A tryptophan on a helix of the target, the DNA polymerase III subunit chi of Gammaproteobacteria, offers its broad ring to a 69-residue minibinder.

Target sequence: MPTATFYLLSPPNPADDTERPGLTPEQQARENKDSDTQTRDTQIIVATAIELAFYYYQQGQRIYLAAHDQAQAHQLDDLLWQRDPDVFLPHNLVGEGPRGGAPVEIGWPGVRHTGHRSVLINLATEPSNFAPSFAQVVDFVPCDETLKQHARHRYKAYRLAGLQLHTLAIDQSPKP

Starting binder: SNLSPEEREERFLDLSARALKQARKFFVRENPFRESDSGEELARKQEMLGNFLGFWLRKAIEKYRKANQ

Backbone model:
């Protein structure tokens, strides 16, 4: 049965945001809310997605890494290229690649993965209609309220598509 | 901070060599070379490996060109 696992991001550490006299807790939260939270969420999600891609690769699986947009797909391509050589993970963008493909293929909305792959790691905003064709779907619940609403939409879409859903804290994600 | 041209070239060669090593490891995991392979099977796997590594070499060259634009 296909599964979808949502990893819940932990809230920011309050100690990192304190030490500003004159601001109430509500004012501090508002000051940090939108751009800092989205940037933090994205950085954590990208890092975790790459580590999970490597984890599943070590398990002998083939991965589709679905980026938010084409710009992020190119960022992921560069990040995977720049990994330490001992943990280098062969990868290609959709539209390039050797015959048979690399263990990780990176796409974005509007393109389709090629070949059979068993794991989808989703960084895209909208739910993919091909998600049920994967044995395992990995997704994230960010802290930013707008991004969290999008994650709730994906959760509902996966449930309606018949995926078995799981929710875990992000610090419980498997490590390579 | 910024790398010198010599440091950039050395880093590129090191990353490329290690990327090719890992790509070869992946290929062999998916396409093992077995003593039971016929001569035709072995030749086919060797050609596939060459094509596979060729892709990674071209990708390394492209990454180097973009970094030095």
């Amino acid at each position: 049965m296909p599964t979808a696992t949502f990893y819940l991001l932990s809230p920011p550490n309050p100690a990192d945001d304190t030490e500003r006299p004159g601001l109430t807790p509500e004012q501090q939260a508002r000051e940090n809310k939108d751009s800092d939270t989205q940037t933090r969420d994205t950085q954590i999600i990208v890092a975790t997605a790459i580590e999970l891609a490597f984890y599943y690769y070590q398990q002998g699986q083939r991965i589709y890494l679905a980026a938010h947009d084409q710009a992020q797909a190119h960022q992921l391509d560069d990040l995977l290229w720049q990994r330490d050589p001992d943990v280098f993970l062969p990868h290609n963008l959709v539209g390039e690649g050797p015959r048979g493909g690399a263990p990780v293929e990176i796409g974005w909305p509007g393109v389709r993965h090629t070949g059979h792959r068993s794991v989808l790691i989703n960084l895209a905003t909208e739910p993919s209609n091909f998600a049920p064709s994967f044995a395992q779907v990995v997704d994230f619940v960010p802290c930013d309220e707008t991004l969290k609403q999008h994650a709730r939409h994906r959760y509902k879409a996966y449930r309606l598509a018949g995926l078995q859903l799981h929710t875990l804290a992000i610090d419980q994600s498997p490590k390579p | 901070s910024n790398l010198s041209p010599e440091e950039r070239e050395e880093r590129f060669l090191d990353l490329s060599a290690r990327a090719l090593k890992q790509a070869r490891k992946f290929f062999v995991r998916e396409n093992p070379f077995r003593e039971s392979d016929s001569g035709e099977e072995l030749a086919r796997k060797q050609e596939m490996l060459g094509n596979f590594l060729g892709f990674w070499l071209r990708k390394a060259i492209e990454k180097y060109r973009k970094a030095n634009q």

That tryptophan is the target's W81, and it shares the site with acidic side chains and proline-rich loops. Each mutant is compared with the baseline, the best design up to that point. All structures and binding effects here are predicted by computation, not measured in a laboratory.

## Mutant 1: E30N

E30, on the binder's first helix, forms a salt bridge with target R62. What does E30N do?

Result: Predicted affinity decreases, and the starting design remains the baseline. The mutant cannot be placed reliably, but a shorter, neutral side chain presumably gives up the attraction to R62.

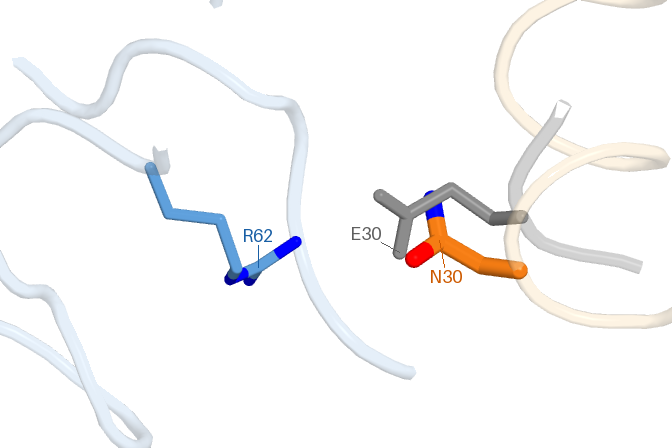
E30N beside target R62, with the old side chain gray, the new one orange and the target's residues blue. Dashes in these pictures mark polar contacts in a single prediction; the text follows the consensus of the predictions, so the two can differ.

## Mutant 2: F55N

On the binder's second helix, F55 lies against target N92, E96, G97 and P98. How does F55N fare?

Result: It comes out behind in the prediction, with its position on the target uncertain. A small amide probably cannot cover this surface as a flat ring does.

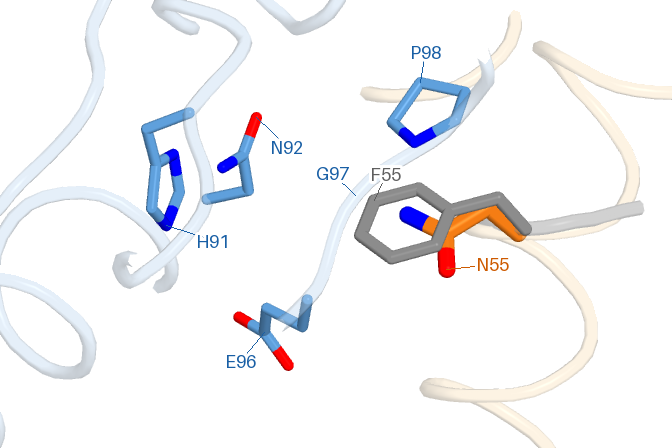
F55N, laid onto the earlier design's pose, with target H91, N92, E96, G97 and P98.

## Mutant 3: F55Q

F55Q puts a longer amide where the same ring meets target N92 and the E96 to P98 loop. What follows?

Result: Predicted affinity decreases, so F55 stays. No dependable model of the contacts emerges, but extra reach seems a poor substitute for a ring.

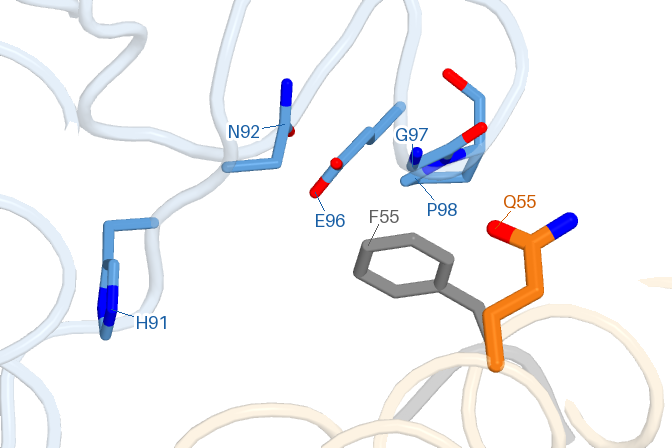
F55Q near target H91, N92, E96, G97 and P98.

## Mutant 4: R18W

Binder R18, in the first helix, rests against target P85. What happens with R18W?

Result: The mutant comes out behind in the prediction. Aromatic rings often stack well on proline, but this one's placement is unresolved. Losing a positive charge near target D84 and D86 may be the cost.

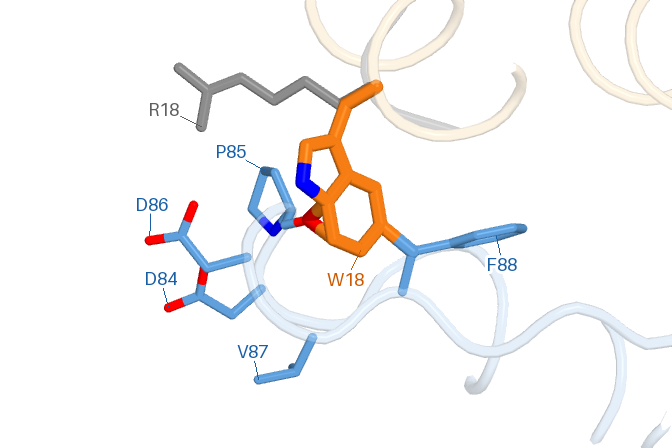
R18W alongside the target stretch from D84 to F88.

## Mutant 5: E30Q

E30Q keeps the length of the binder glutamate that pairs with target R62 while removing its charge. How does it compare?

Result: Predicted affinity decreases, and the bound arrangement is unclear. With both amides behind glutamate, the negative charge is probably what matters.

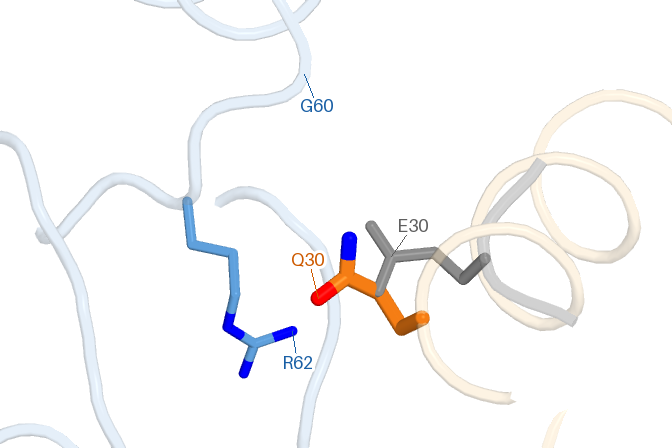
E30Q with target G60 and R62.

## Mutant 6: F26A

F26, on the binder's first helix, touches target Y57, A102 and P103. What comes of trimming it to a methyl group with F26A?

Result: Predicted affinity increases, and F26A enters the baseline. A26 sits against target Y57 and P90. Elsewhere, binder R18 gains a salt bridge to target D84, while binder Q22 meets target D86 and hydrogen bonds to its backbone. Removing bulk may let the helix settle more favorably.

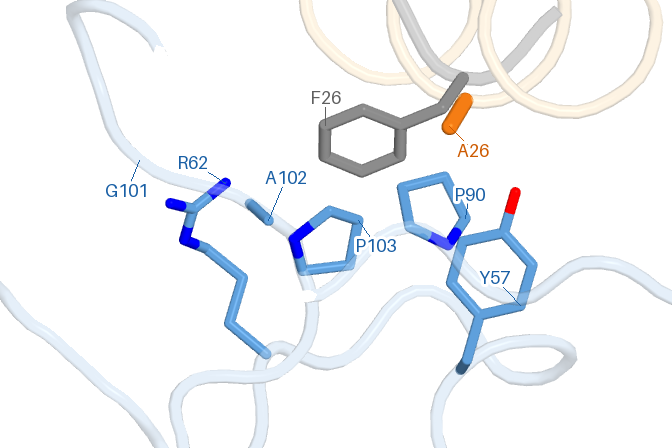
F26A among target Y57, R62, P90, A102 and P103.

## Mutant 7: R18K

In this baseline, binder R18 forms salt bridges with target D84 and D86 and touches P85. What is the effect of R18K?

Result: Although the charge is kept, predicted affinity decreases. K18 retains only the P85 contact, and binder W56 loses touch with target P98 and A102. Arginine's broad, forked tip likely spans the aspartates in a way lysine's amine cannot.

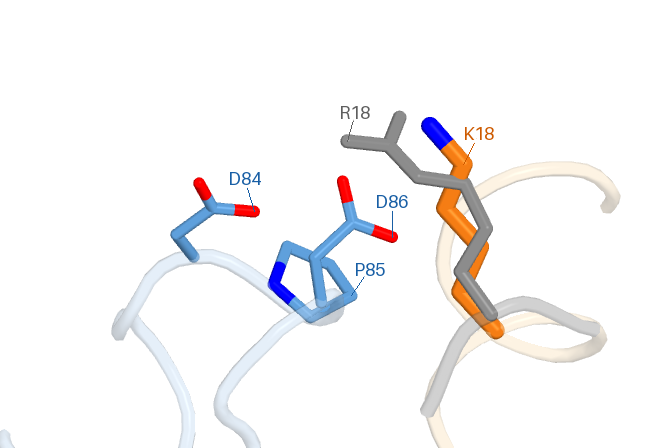
R18K beside target D84, P85 and D86.

## Mutant 8: Q22R

Q22, in the binder's first helix, contacts target D86 and F88 and hydrogen bonds to the D86 backbone. Where does Q22R land?

Result: It lands far behind in the prediction, without a trustworthy bound structure. Arginine may be too long to keep that backbone bond, even though the nearby target residues are acidic.

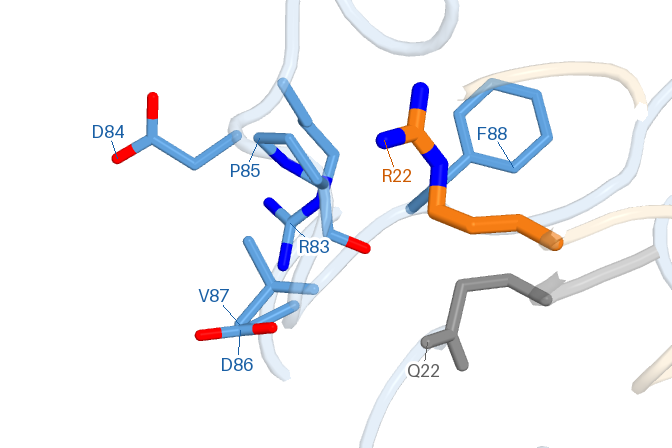
Q22R along the target stretch from R83 to F88.

## Mutant 9: R18I

R18I puts a branched hydrocarbon in place of the binder arginine that engages target D84, P85 and D86. How does the prediction respond?

Result: Predicted affinity decreases sharply. I18 still touches P85, but the salt bridges vanish, and binder Q22 loses its hold on D86. Binder A19 gains contact with target W81, apparently too little to offset the loss of this polar network.

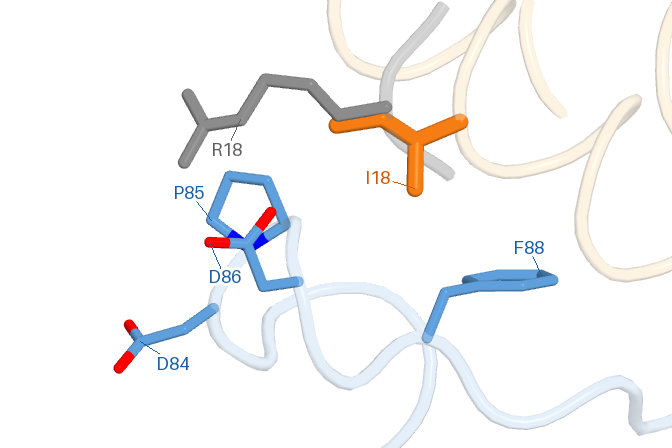
R18I with target D84, P85, D86 and F88.

## Mutant 10: A19V

In the baseline, A19 of the binder's first helix touches only target F88. What does A19V bring?

Result: The mutant comes out far ahead in the prediction, and the baseline becomes A19V/F26A. V19 reaches both W81 and F88 on the target, although binder K59 loses its salt bridge to target E96. Valine's added methyl groups probably fill a hydrophobic gap beside the aromatic rings.

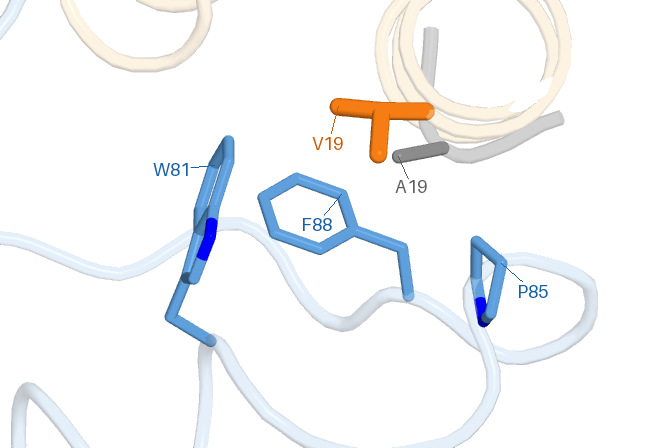
A19V near target W81, P85 and F88.

## Mutant 11: L15F

Binder L15 leans on target P85 from the first helix. How does L15F compare?

Result: Predicted affinity is about the same, so L15 stays. F15 touches target W81 as well as P85. Binder K59 switches from target D77 to E96, and binder K63 picks up D77. Meanwhile, binder R18 loses target D84 and binder A26 loses target P90. These gains and losses may simply cancel.

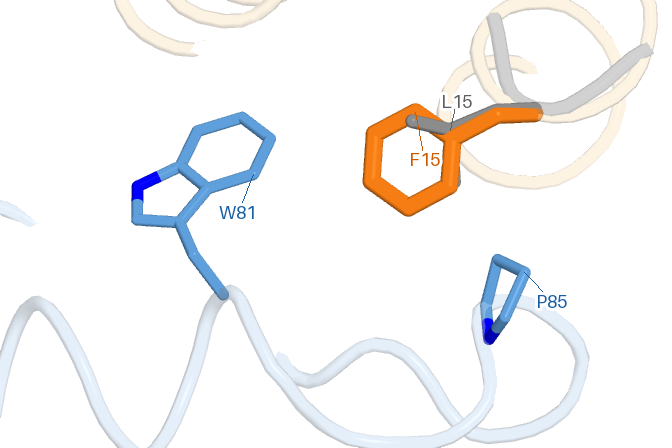
L15F beside target W81 and P85.

## Mutant 12: R18F

Binder R18 still bridges target D84 and D86 while touching P85. What does a phenyl ring do there, in R18F?

Result: Predicted affinity decreases steeply, and the mutant's contacts cannot be assigned with confidence. Taken with tryptophan, lysine and isoleucine, this suggests that the loop favors both the charge and the shape of arginine.

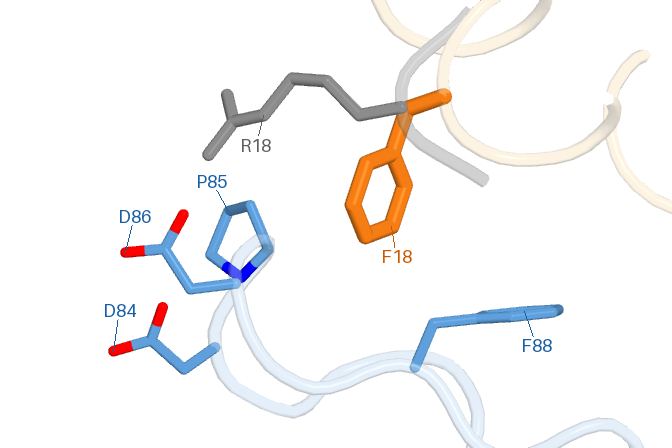
R18F near target D84, P85, D86 and F88.

## Mutant 13: K63R

K63, on the binder's second helix, pairs with target D78 and lies along W81. What happens with K63R?

Result: The prediction is essentially level, and K63 is kept. R63 holds the same contacts and adds a salt bridge to target D77, without evident benefit. Either long, positive side chain seems to serve.

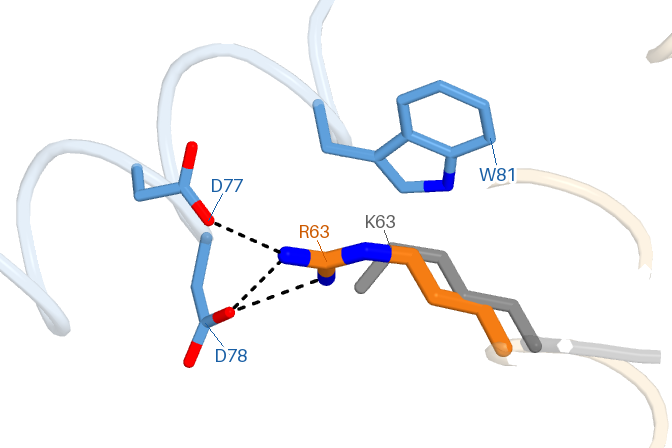
K63R with target D77, D78 and W81.

## Mutant 14: F55H

Binder F55 now covers target N92, G97 and P98. How does F55H fare?

Result: Predicted affinity hardly changes, and the baseline retains F55. H55 keeps G97 and P98 but lets go of N92. Since the amides fell behind on an earlier baseline, a flat aromatic ring against this glycine and proline is plausibly the useful feature.

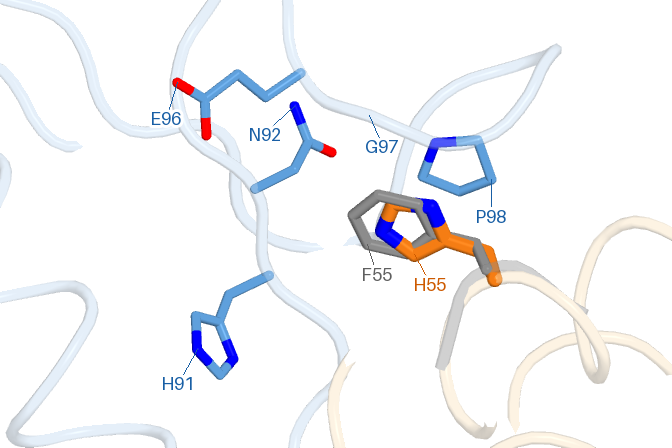
F55H near target H91, N92, E96, G97 and P98.

## Mutant 15: F52M

F52, in the binder's second helix, contacts target P90 and P98. What does the more flexible side chain of F52M do?

Result: It roughly ties in the prediction and is not carried forward. M52 touches only P98. Binder K59 trades a hydrogen bond with target H91 for a salt bridge with E96, while binder K63 and Y64 gain target D77 and W81, respectively. A nonpolar contact with P98 may be enough here.

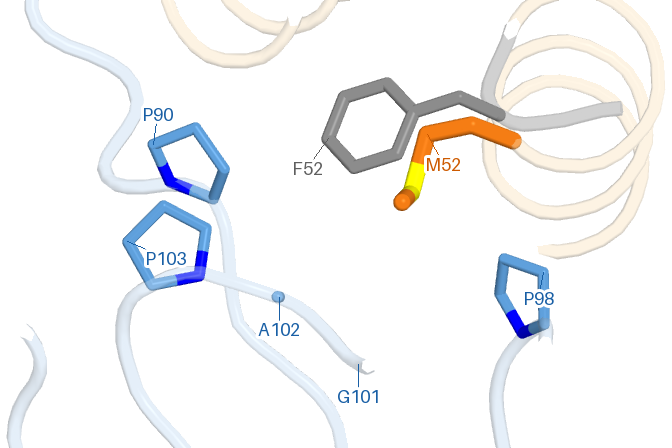
F52M among target P90, P98, G101, A102 and P103.

## Mutant 16: K63M

K63M gives the binder an uncharged chain of similar length where lysine meets target D78 and W81. What is the outcome?

Result: The mutant comes out behind in the prediction. M63 stays against W81 but forms no salt bridge. Binder K59 also loses its hydrogen bond to target H91, while binder R29 gains contact with target G60. Because arginine is tolerated, the missing charge is the likely cause.

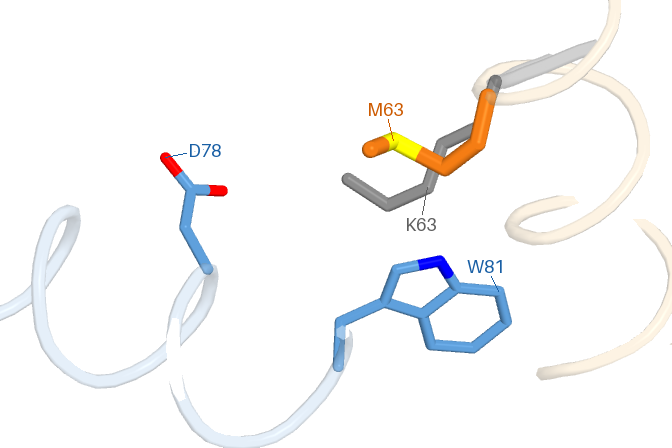
K63M beside target D78 and W81.

## Mutant 17: W56F

From the second helix, binder W56 contacts target F88, P90, H91 and A102. How does the smaller ring of W56F compare?

Result: Predicted affinity increases, and W56F joins the baseline. F56 exchanges A102 for target W81 and keeps the rest. Binder R29 and N51 gain contact with target G60 and R99, respectively, and binder K59 swaps its hydrogen bond to target H91 for a salt bridge to E96. The smaller ring may fit better, letting neighboring side chains approach.

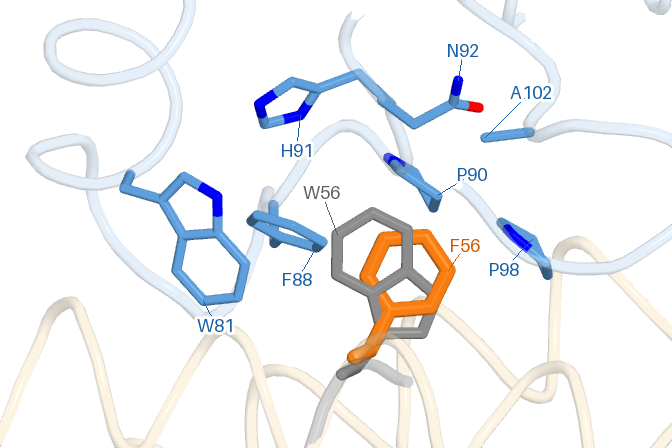
W56F among target W81, F88, P90, H91 and A102.

## What the target wants

The best design is A19V/F26A/W56F, which comes out far ahead of the start in the prediction and has a confidently modelled interface.

Final binder: SNLSPEEREERFLDLSARVLKQARKAFVRENPFRESDSGEELARKQEMLGNFLGFFLRKAIEKYRKANQ

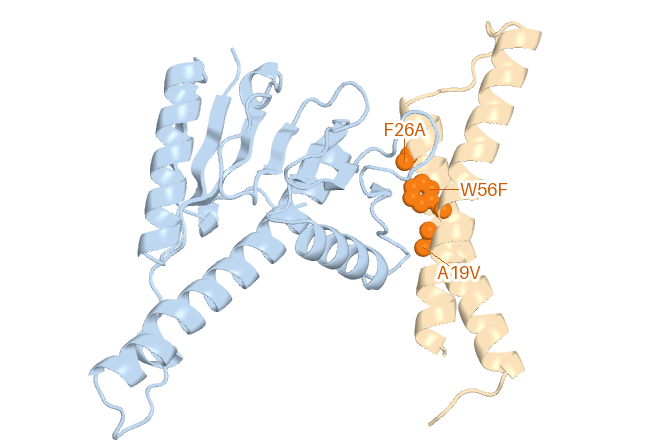
The whole final complex, with the target pale blue, the binder pale orange and the side chains of A19V/F26A/W56F as orange spheres.

The predictions favor a hydrophobic center of well-matched sizes: valine at binder position 19 and phenylalanine at 56 against target W81 and F88, with a small alanine at 26 beside target Y57 and P90. Binder position 55 prefers a ring over target G97 and P98, while positions 15 and 52 tolerate the other nonpolar side chains tried.

Around that center, the predictions favor specific polar partners. These are binder R18 for target D84 and D86, binder Q22 for the D86 backbone, binder E30 for target R62, and lysine or arginine at binder position 63 for target D77 and D78. Binder K59 also pairs with the target's acidic residues, although no mutant tests it.

For predicted affinity, the things to avoid are replacing the binder's R18, even with lysine, neutralizing positions 30 or 63, putting arginine at 22, and trading the ring at 55 for an amide.